# Design review of a nanobody against an Actinomycetes secreted protein

The target is a secreted protein from Actinomycetes.

Target sequence: MRKTLAAAATLGLATLGVLVPASGAQASAACDNAWHSAASGYFYAYDYDNCSGQLGRDADNDAHWADSSGAFQGGDNDDAQSLLHKGTSGMAVKVYQHANYGGGHACLAKSEYYMSDLSGHKFSNGAWVNASISSHKWVWHADCGKFLDS

Starting nanobody, numbered sequentially rather than by an antibody scheme: QVQLVESGGGLVQAGDSLRLSCAASGRTDSTYYMGWFRQALGKEREFVAVIRWSDDSTYYTDSVKGRFTISRDNAKNTVYLQMNSLKPEDTAVYYCARSEFSGIGGFADVGIYDYWGQGTQVTVSS

Predicted starting complex, target first:
Amino acid sequence: MRKTLAAAATLGLATLGVLVPASGAQASAACDNAWHSAASGYFYAYDYDNCSGQLGRDADNDAHWADSSGAFQGGDNDDAQSLLHKGTSGMAVKVYQHANYGGGHACLAKSEYYMSDLSGHKFSNGAWVNASISSHKWVWHADCGKFLDS
Amino acid sequence: QVQLVESGGGLVQAGDSLRLSCAASGRTDSTYYMGWFRQALGKEREFVAVIRWSDDSTYYTDSVKGRFTISRDNAKNTVYLQMNSLKPEDTAVYYCARSEFSGIGGFADVGIYDYWGQGTQVTVSS
């Protein structure tokens, strides 16, 4: 099931039978906490599952996670195992297998909130996403060929 | 400091057009986004349209795409919102806003806008 961070689960009164977020969509208490403290307007990537080991964050595009410029640099390339979307523009974040927005791709929508574990997910071309992201771009949902979901 | 002055609001009928203007005074050389938000009665302020100053990219909320057009006049430090095919649902106070936030992940967030106009009422009757 989808993560329901916006549901009353975190703010509901115990006496009112607070709705627990639906599980089955890689829910993670660590990613929930990371999402609540994340800066508005940013995309985050992490070296480990469950939003652990922040590699970087970006409110803009980064065509080269491996180069020495941008929010992701050097060893961040091909390292991400979890992702977090705190953007507010209505755009998705499209992650790419290769630099310069090349190779396979997949989008993380705001409504997904995060991917706590990229294992088992594939880009549009069938390549594995986990530890394989080299660039990202903010795009409208219509420009996504494939979405990361649980 | 920066002051934003909106004009062009009013009462119109559904299907009509209206053009809002927002003149900025003061130094504007650090502007990254400038544009329009709106607040309908009983609703939160919501994103309508913005221009990114560095490259003239324009962004619109879905409900206005194809009907509203944002533009700017650098010589006058002014942004415009041309609103065509107005619907009763477009009724709101329209606010001009300016931000120094440069990213594209957050331009629709009210919280990144440092400067706001006083608002101009747009009312669309059926």

All structures and changes in binding described here come from computation, not experiment.

## G105I

The G105I mutant is predicted to bind far worse than the starting design. The binder's Gly105, in CDR3, hydrogen-bonds backbone to backbone with target Ala59, Thr88 and Ser89. With isoleucine there, no reliable binding pose emerges. The backbones probably lie too close to admit a branched side chain. The starting design remains the current lead.

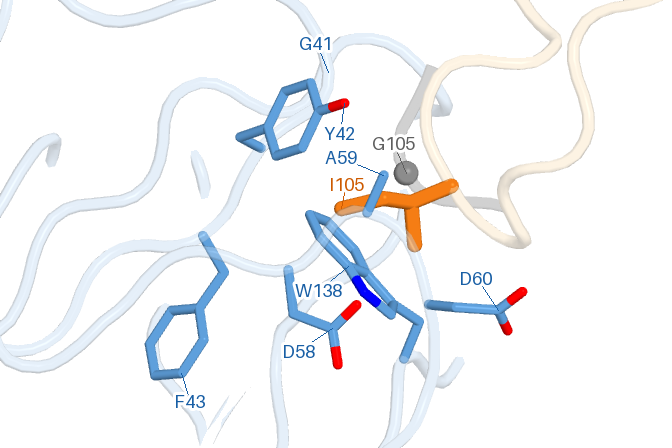
G105I overlaid on the earlier pose, with the old residue in gray, the new side chain in orange and target residues, including Gly41, Ala59 and Trp138, in blue. These views use one predicted model apiece and draw its polar contacts as dashes; the text follows the consensus of the predictions, so the two can differ.

## F101W and S102R

Applied together, the CDR3 swaps F101W and S102R are predicted to benefit binding. Binder Phe101 rests against target Tyr42 and Ala59, whereas Trp101 rests against Ala59 alone. Binder Ser102 grazes target Asp60, while Arg102 finds no lasting partner, and the salt bridge from binder Arg52 to Asp60 disappears. These contacts do not explain the gain, and neither swap can be credited separately. Both are carried forward in the current lead.

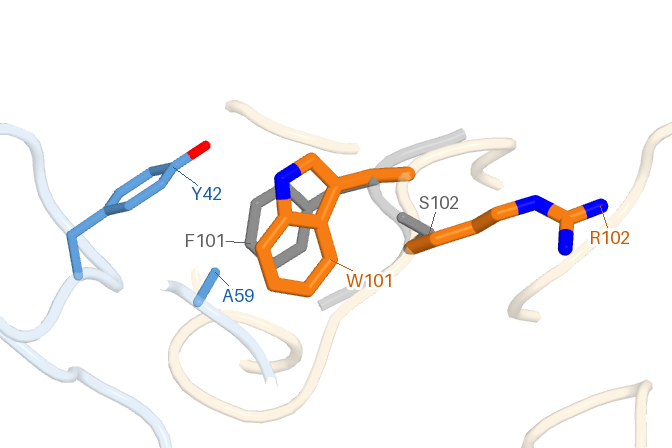
F101W and S102R with target Tyr42 and Ala59.

## I104V

In the modelled complex, I104V is roughly affinity-neutral. Binder Ile104 lies against target Asp60, Met91 and Trp138, and its backbone hydrogen-bonds to Ala59 and Ser89. Valine gives up only the Asp60 contact, which suggests that the shorter branched side chain still covers the hydrophobic patch adequately. The current lead keeps isoleucine.

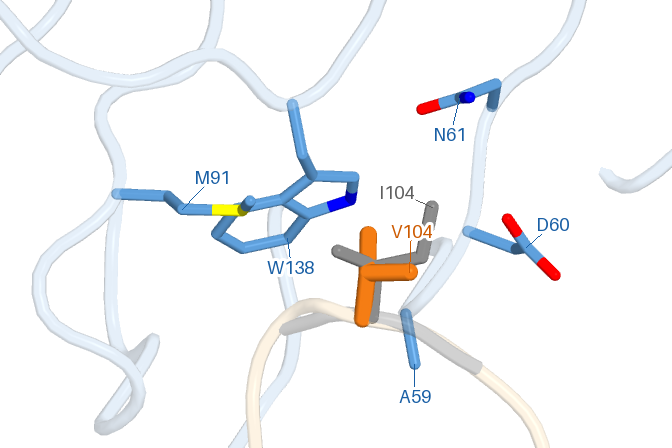
I104V with target Ala59, Asp60, Met91 and Trp138.

## I112K

The binder bearing I112K is predicted to engage the target more tightly than the current lead does. Ile112, late in the binder's CDR3, has no stable contact, but lysine hydrogen-bonds to the backbone of target Ser40. The binder's backbone also gains bonds from Gly105 to target Thr88, and from Gly106 and Phe107 to target Ser89. A long, flexible donor may tether this end of the loop and help the rest settle. Lys112 joins the current lead.

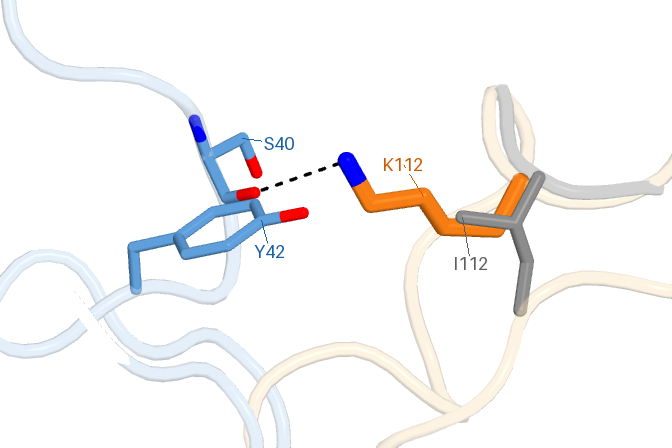
I112K with target Ser40 and Tyr42.

## D109R

Should the binder carry D109R, its affinity is expected to fall steeply. Asp109 in the binder's CDR3 hydrogen-bonds to target Ser40, and the arginine mutant cannot be placed on the target with confidence. Arginine is much longer and reverses the charge, so it plausibly misfits a site suited to a short hydrogen-bond acceptor. Asp109 stays.

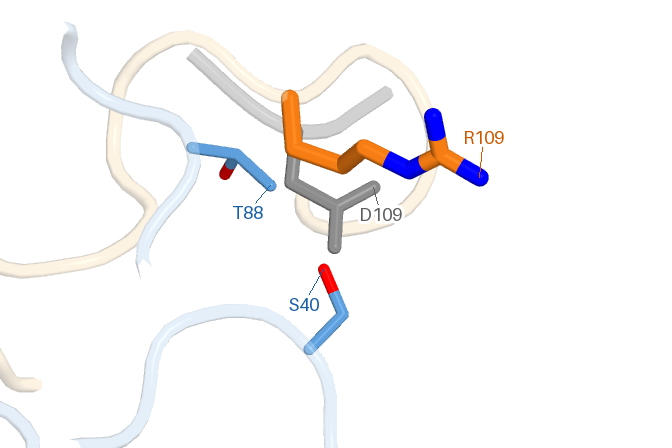
D109R with target Ser40 and Thr88.

## W53L and K112A

For the mutant with W53L and K112A, the interface is computed to bind worse. Binder position 53, in CDR2, makes no persistent contact as tryptophan or leucine. Alanine at 112 loses the bond to target Ser40, and the backbone around binder Gly105 and Gly106 loses bonds to the side chains of target Thr88 and Ser89. The salt bridge from binder Arg52 to target Asp60 returns, but evidently does not compensate. Losing lysine is the likelier cause, given the I112K result, although W53L may contribute. Neither swap is kept.

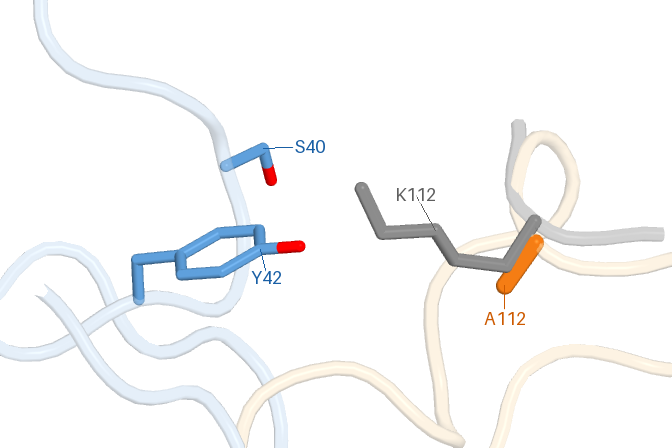
K112A with target Ser40 and Tyr42.

## I104V on the Lys112 background

Applied to the current lead, which now has Lys112, I104V is again predicted to be about neutral. Valine leaves target Asp60 but preserves the packing with Met91 and Trp138 and its own backbone bonds. Binder residues 105 to 107 lose their bonds to the side chain of target Ser89, so those bonds appear dispensable. Ile104 is retained.

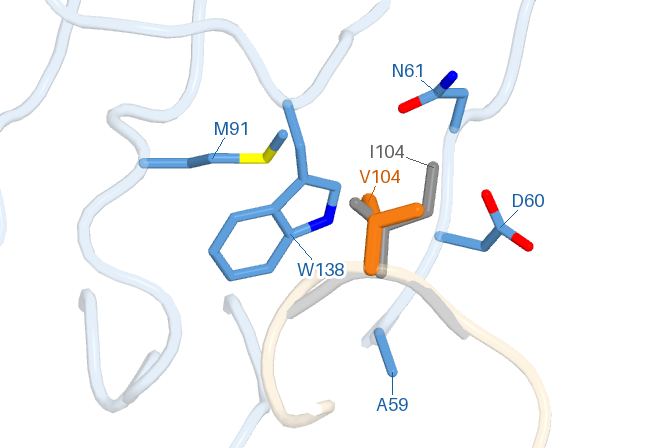
I104V among target Ala59, Asp60, Asn61, Met91 and Trp138.

## G103A and D109W

In the modelled complex, pairing G103A with D109W strongly reduces affinity. Before the swaps, binder Gly103 only brushes target Ala59 and Asp60, while binder Asp109 bonds to target Ser40. Afterwards there is no dependable pose to inspect. A bulky indole is a poor stand-in for a carboxylate, and alanine could restrict the bend of CDR3, but the effects cannot be separated. The current lead is unchanged.

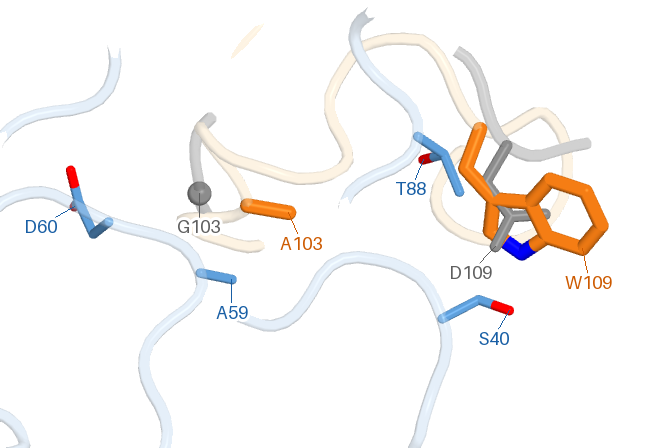
G103A and D109W with target Ser40, Ala59, Asp60 and Thr88.

## G103H and G106H

The binder bearing G103H and G106H is predicted to hold the target far less tightly than the current lead does. Binder Gly103 skims target Ala59 and Asp60, and the backbone of binder Gly106 bonds to target Ser89. The mutant has no convincing placement. The rings may crowd the interface, or the loop may need backbone angles that favor glycine. Both swaps are dropped.

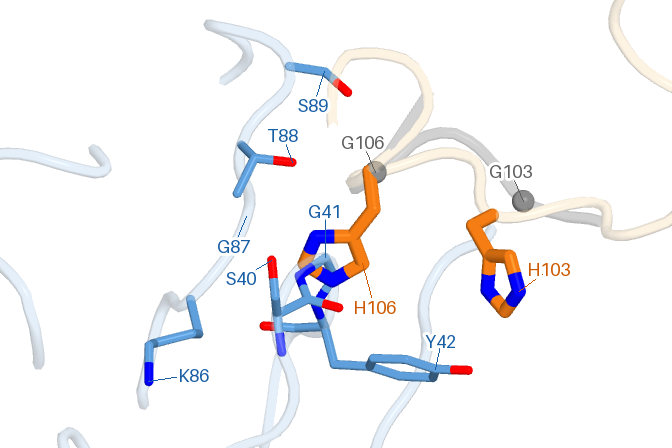
G103H and G106H overlaid on the earlier pose, with target residues including Gly41, Thr88 and Ser89.

## G106S

Should the binder carry G106S alone, its computed affinity drops sharply. Serine loses the backbone bond to target Ser89 and makes only glancing contact with target Gly41, Thr88 and Ser89. Nearby, binder Ile104 leaves target Met91, and binder Gly105 loses its bonds to the Thr88 and Ser89 side chains. Even a small side chain seems to disturb how this turn sits. Gly106 stays.

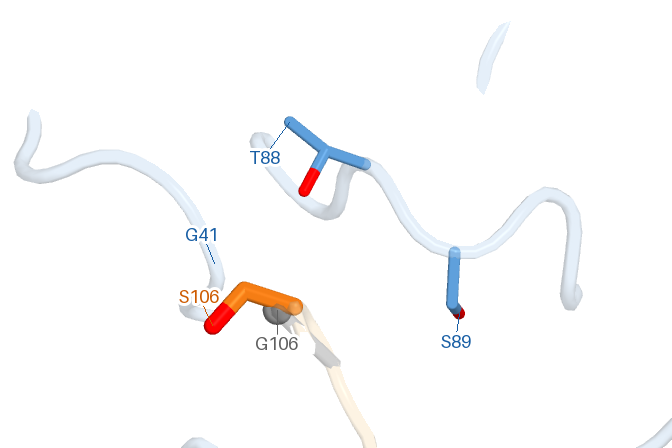
G106S with target Gly41, Thr88 and Ser89.

## G105S and D109E

With G105S and D109E, the interface is predicted to bind far worse. Binder Ser105 keeps the backbone pairing, adds hydrogen bonds to the backbone of target Gly41 and Ala59, and presses against Ala59 and Trp138. Binder Glu109 still bonds to target Ser40 and now reaches Thr88 too. However, binder Ile104 parts from target Met91, and binder Gly106 and Phe107 lose their bonds to target Ser89.

The contacts alone do not account for so large a decline. One possibility is that fitting the larger residues strains the loop. Neither swap is adopted.

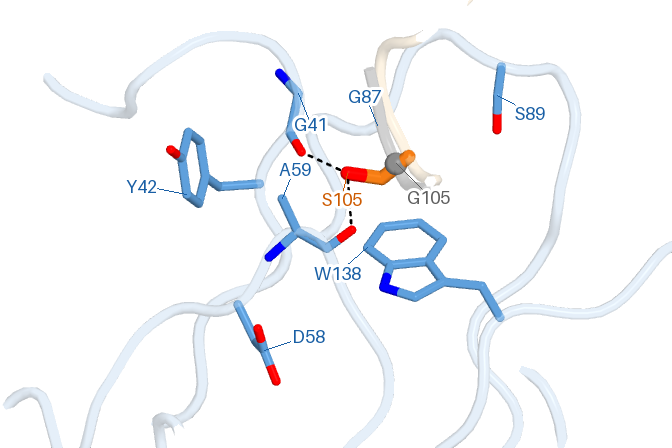
G105S with target residues including Gly41, Ala59, Ser89 and Trp138.

## S30N and A108P

Applied to this binder, S30N and A108P are predicted to improve binding. Binder position 30, in CDR1, has no consistent contact before or after. In CDR3, Ala108 scarcely reaches target Thr88 and Ser89, whereas proline sits against both, and neighboring binder Asp109 gains packing and a hydrogen bond with Thr88. The gain comes despite the loss of binder Ile104's contact with target Met91 and of bonds from binder Gly105 and Gly106 to the Ser89 side chain.

Proline may add contact surface while stiffening the loop, although no mutant separates its effect from that of S30N. Both swaps enter the current lead.

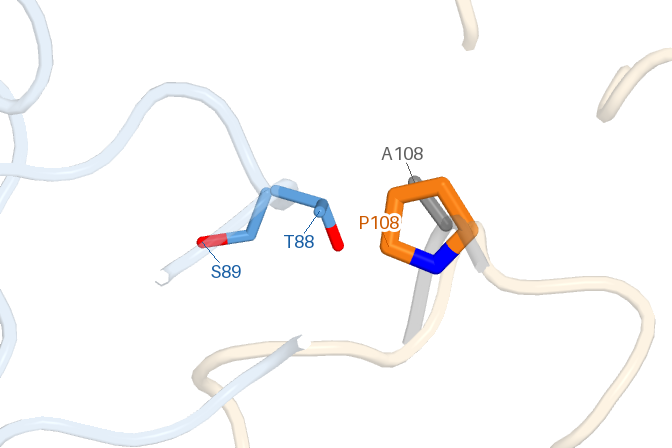
A108P with target Thr88 and Ser89.

## G105N and P108Y

In the modelled complex, G105N with P108Y is a strongly affinity-reducing change. It replaces both the binder glycine that pairs with target Ala59, Thr88 and Ser89 and the proline that rests on the latter two, and no trustworthy pose results. Crowding at 105 would fit the other mutants there, though tyrosine could also be too large or leave the loop too loose. Both swaps are discarded.

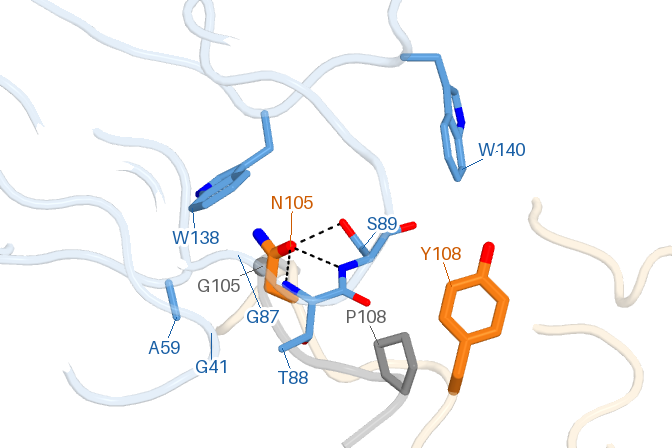
G105N and P108Y with target residues including Ala59, Thr88, Ser89 and Trp140.

## F107Y and D109S

The binder bearing F107Y and D109S is expected to engage the target much less tightly than the current lead does. Binder Phe107 lies against target Ser89, and binder Asp109 bonds to target Ser40 and Thr88. The mutant's position is too uncertain to assign contacts. Serine may be too short to bridge those partners, or the tyrosine hydroxyl may be awkward to accommodate. The current lead stands.

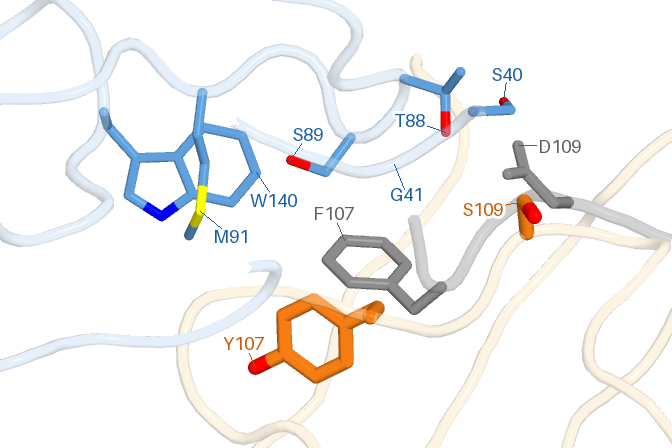
F107Y and D109S overlaid on the earlier pose, with target residues including Ser40, Thr88, Ser89 and Trp140.

## G106E

Should the binder carry G106E, its affinity is predicted to fall a long way. Binder Gly106 now only grazes target Gly41 and Thr88, yet glutamate leaves the binder without a credible pose. As with G106S, this suggests that glycine matters for its small size or backbone freedom more than for its contacts. The swap is not kept.

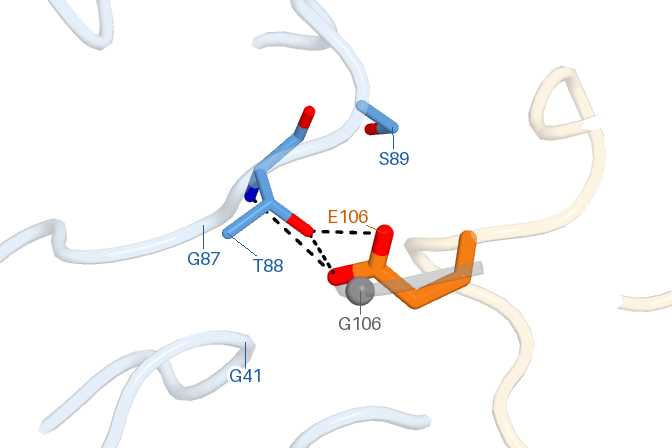
G106E with target Gly41, Gly87, Thr88 and Ser89.

## The resulting design and what the target favors

The best design overall carries S30N, F101W, S102R, A108P and I112K, and is predicted to bind far better than the starting nanobody, with a confidently modelled interface.

Final sequence: QVQLVESGGGLVQAGDSLRLSCAASGRTDNTYYMGWFRQALGKEREFVAVIRWSDDSTYYTDSVKGRFTISRDNAKNTVYLQMNSLKPEDTAVYYCARSEWRGIGGFPDVGKYDYWGQGTQVTVSS

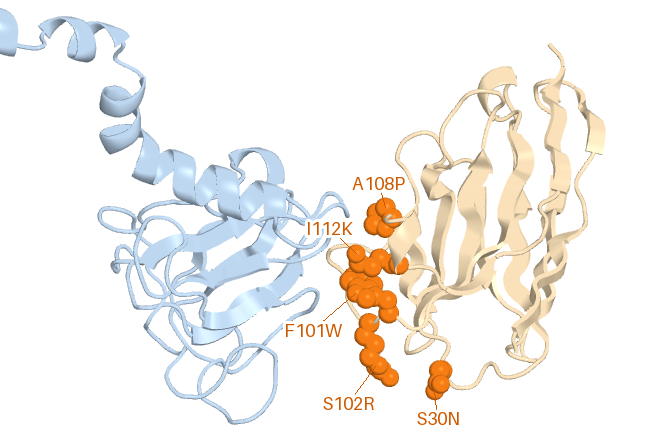
The whole final complex, with the target in pale blue, the binder in pale orange and the side chains that differ from the start as orange spheres.

The predictions favor a CDR3 whose backbone lies directly against the target's loops at Ala59, Thr88 and Ser89. That appears to require glycine at binder positions 105 and 106. Binder Gly103 is also prudent to keep, though it is never swapped alone. At binder position 104, a branched hydrophobic residue, isoleucine or valine, suits target Trp138.

Around this core, binder Trp101 rests on target Ala59 and, in the final model, hydrogen-bonds to target Tyr42. Binder Phe107 and Pro108 together cover target Thr88 and Ser89, while Tyr59 in the binder's CDR2 meets target Trp140. The favored polar anchors are a short acceptor, binder Asp109, for target Ser40 and Thr88, and a long donor, binder Lys112, for the Ser40 backbone.

The predictions argue against adding side chains to these glycines, replacing Asp109 or trimming Lys112 to alanine. They do not require the salt bridge from binder Arg52 to target Asp60, and they seem to reward preserving the loop's fit more than simply adding contacts.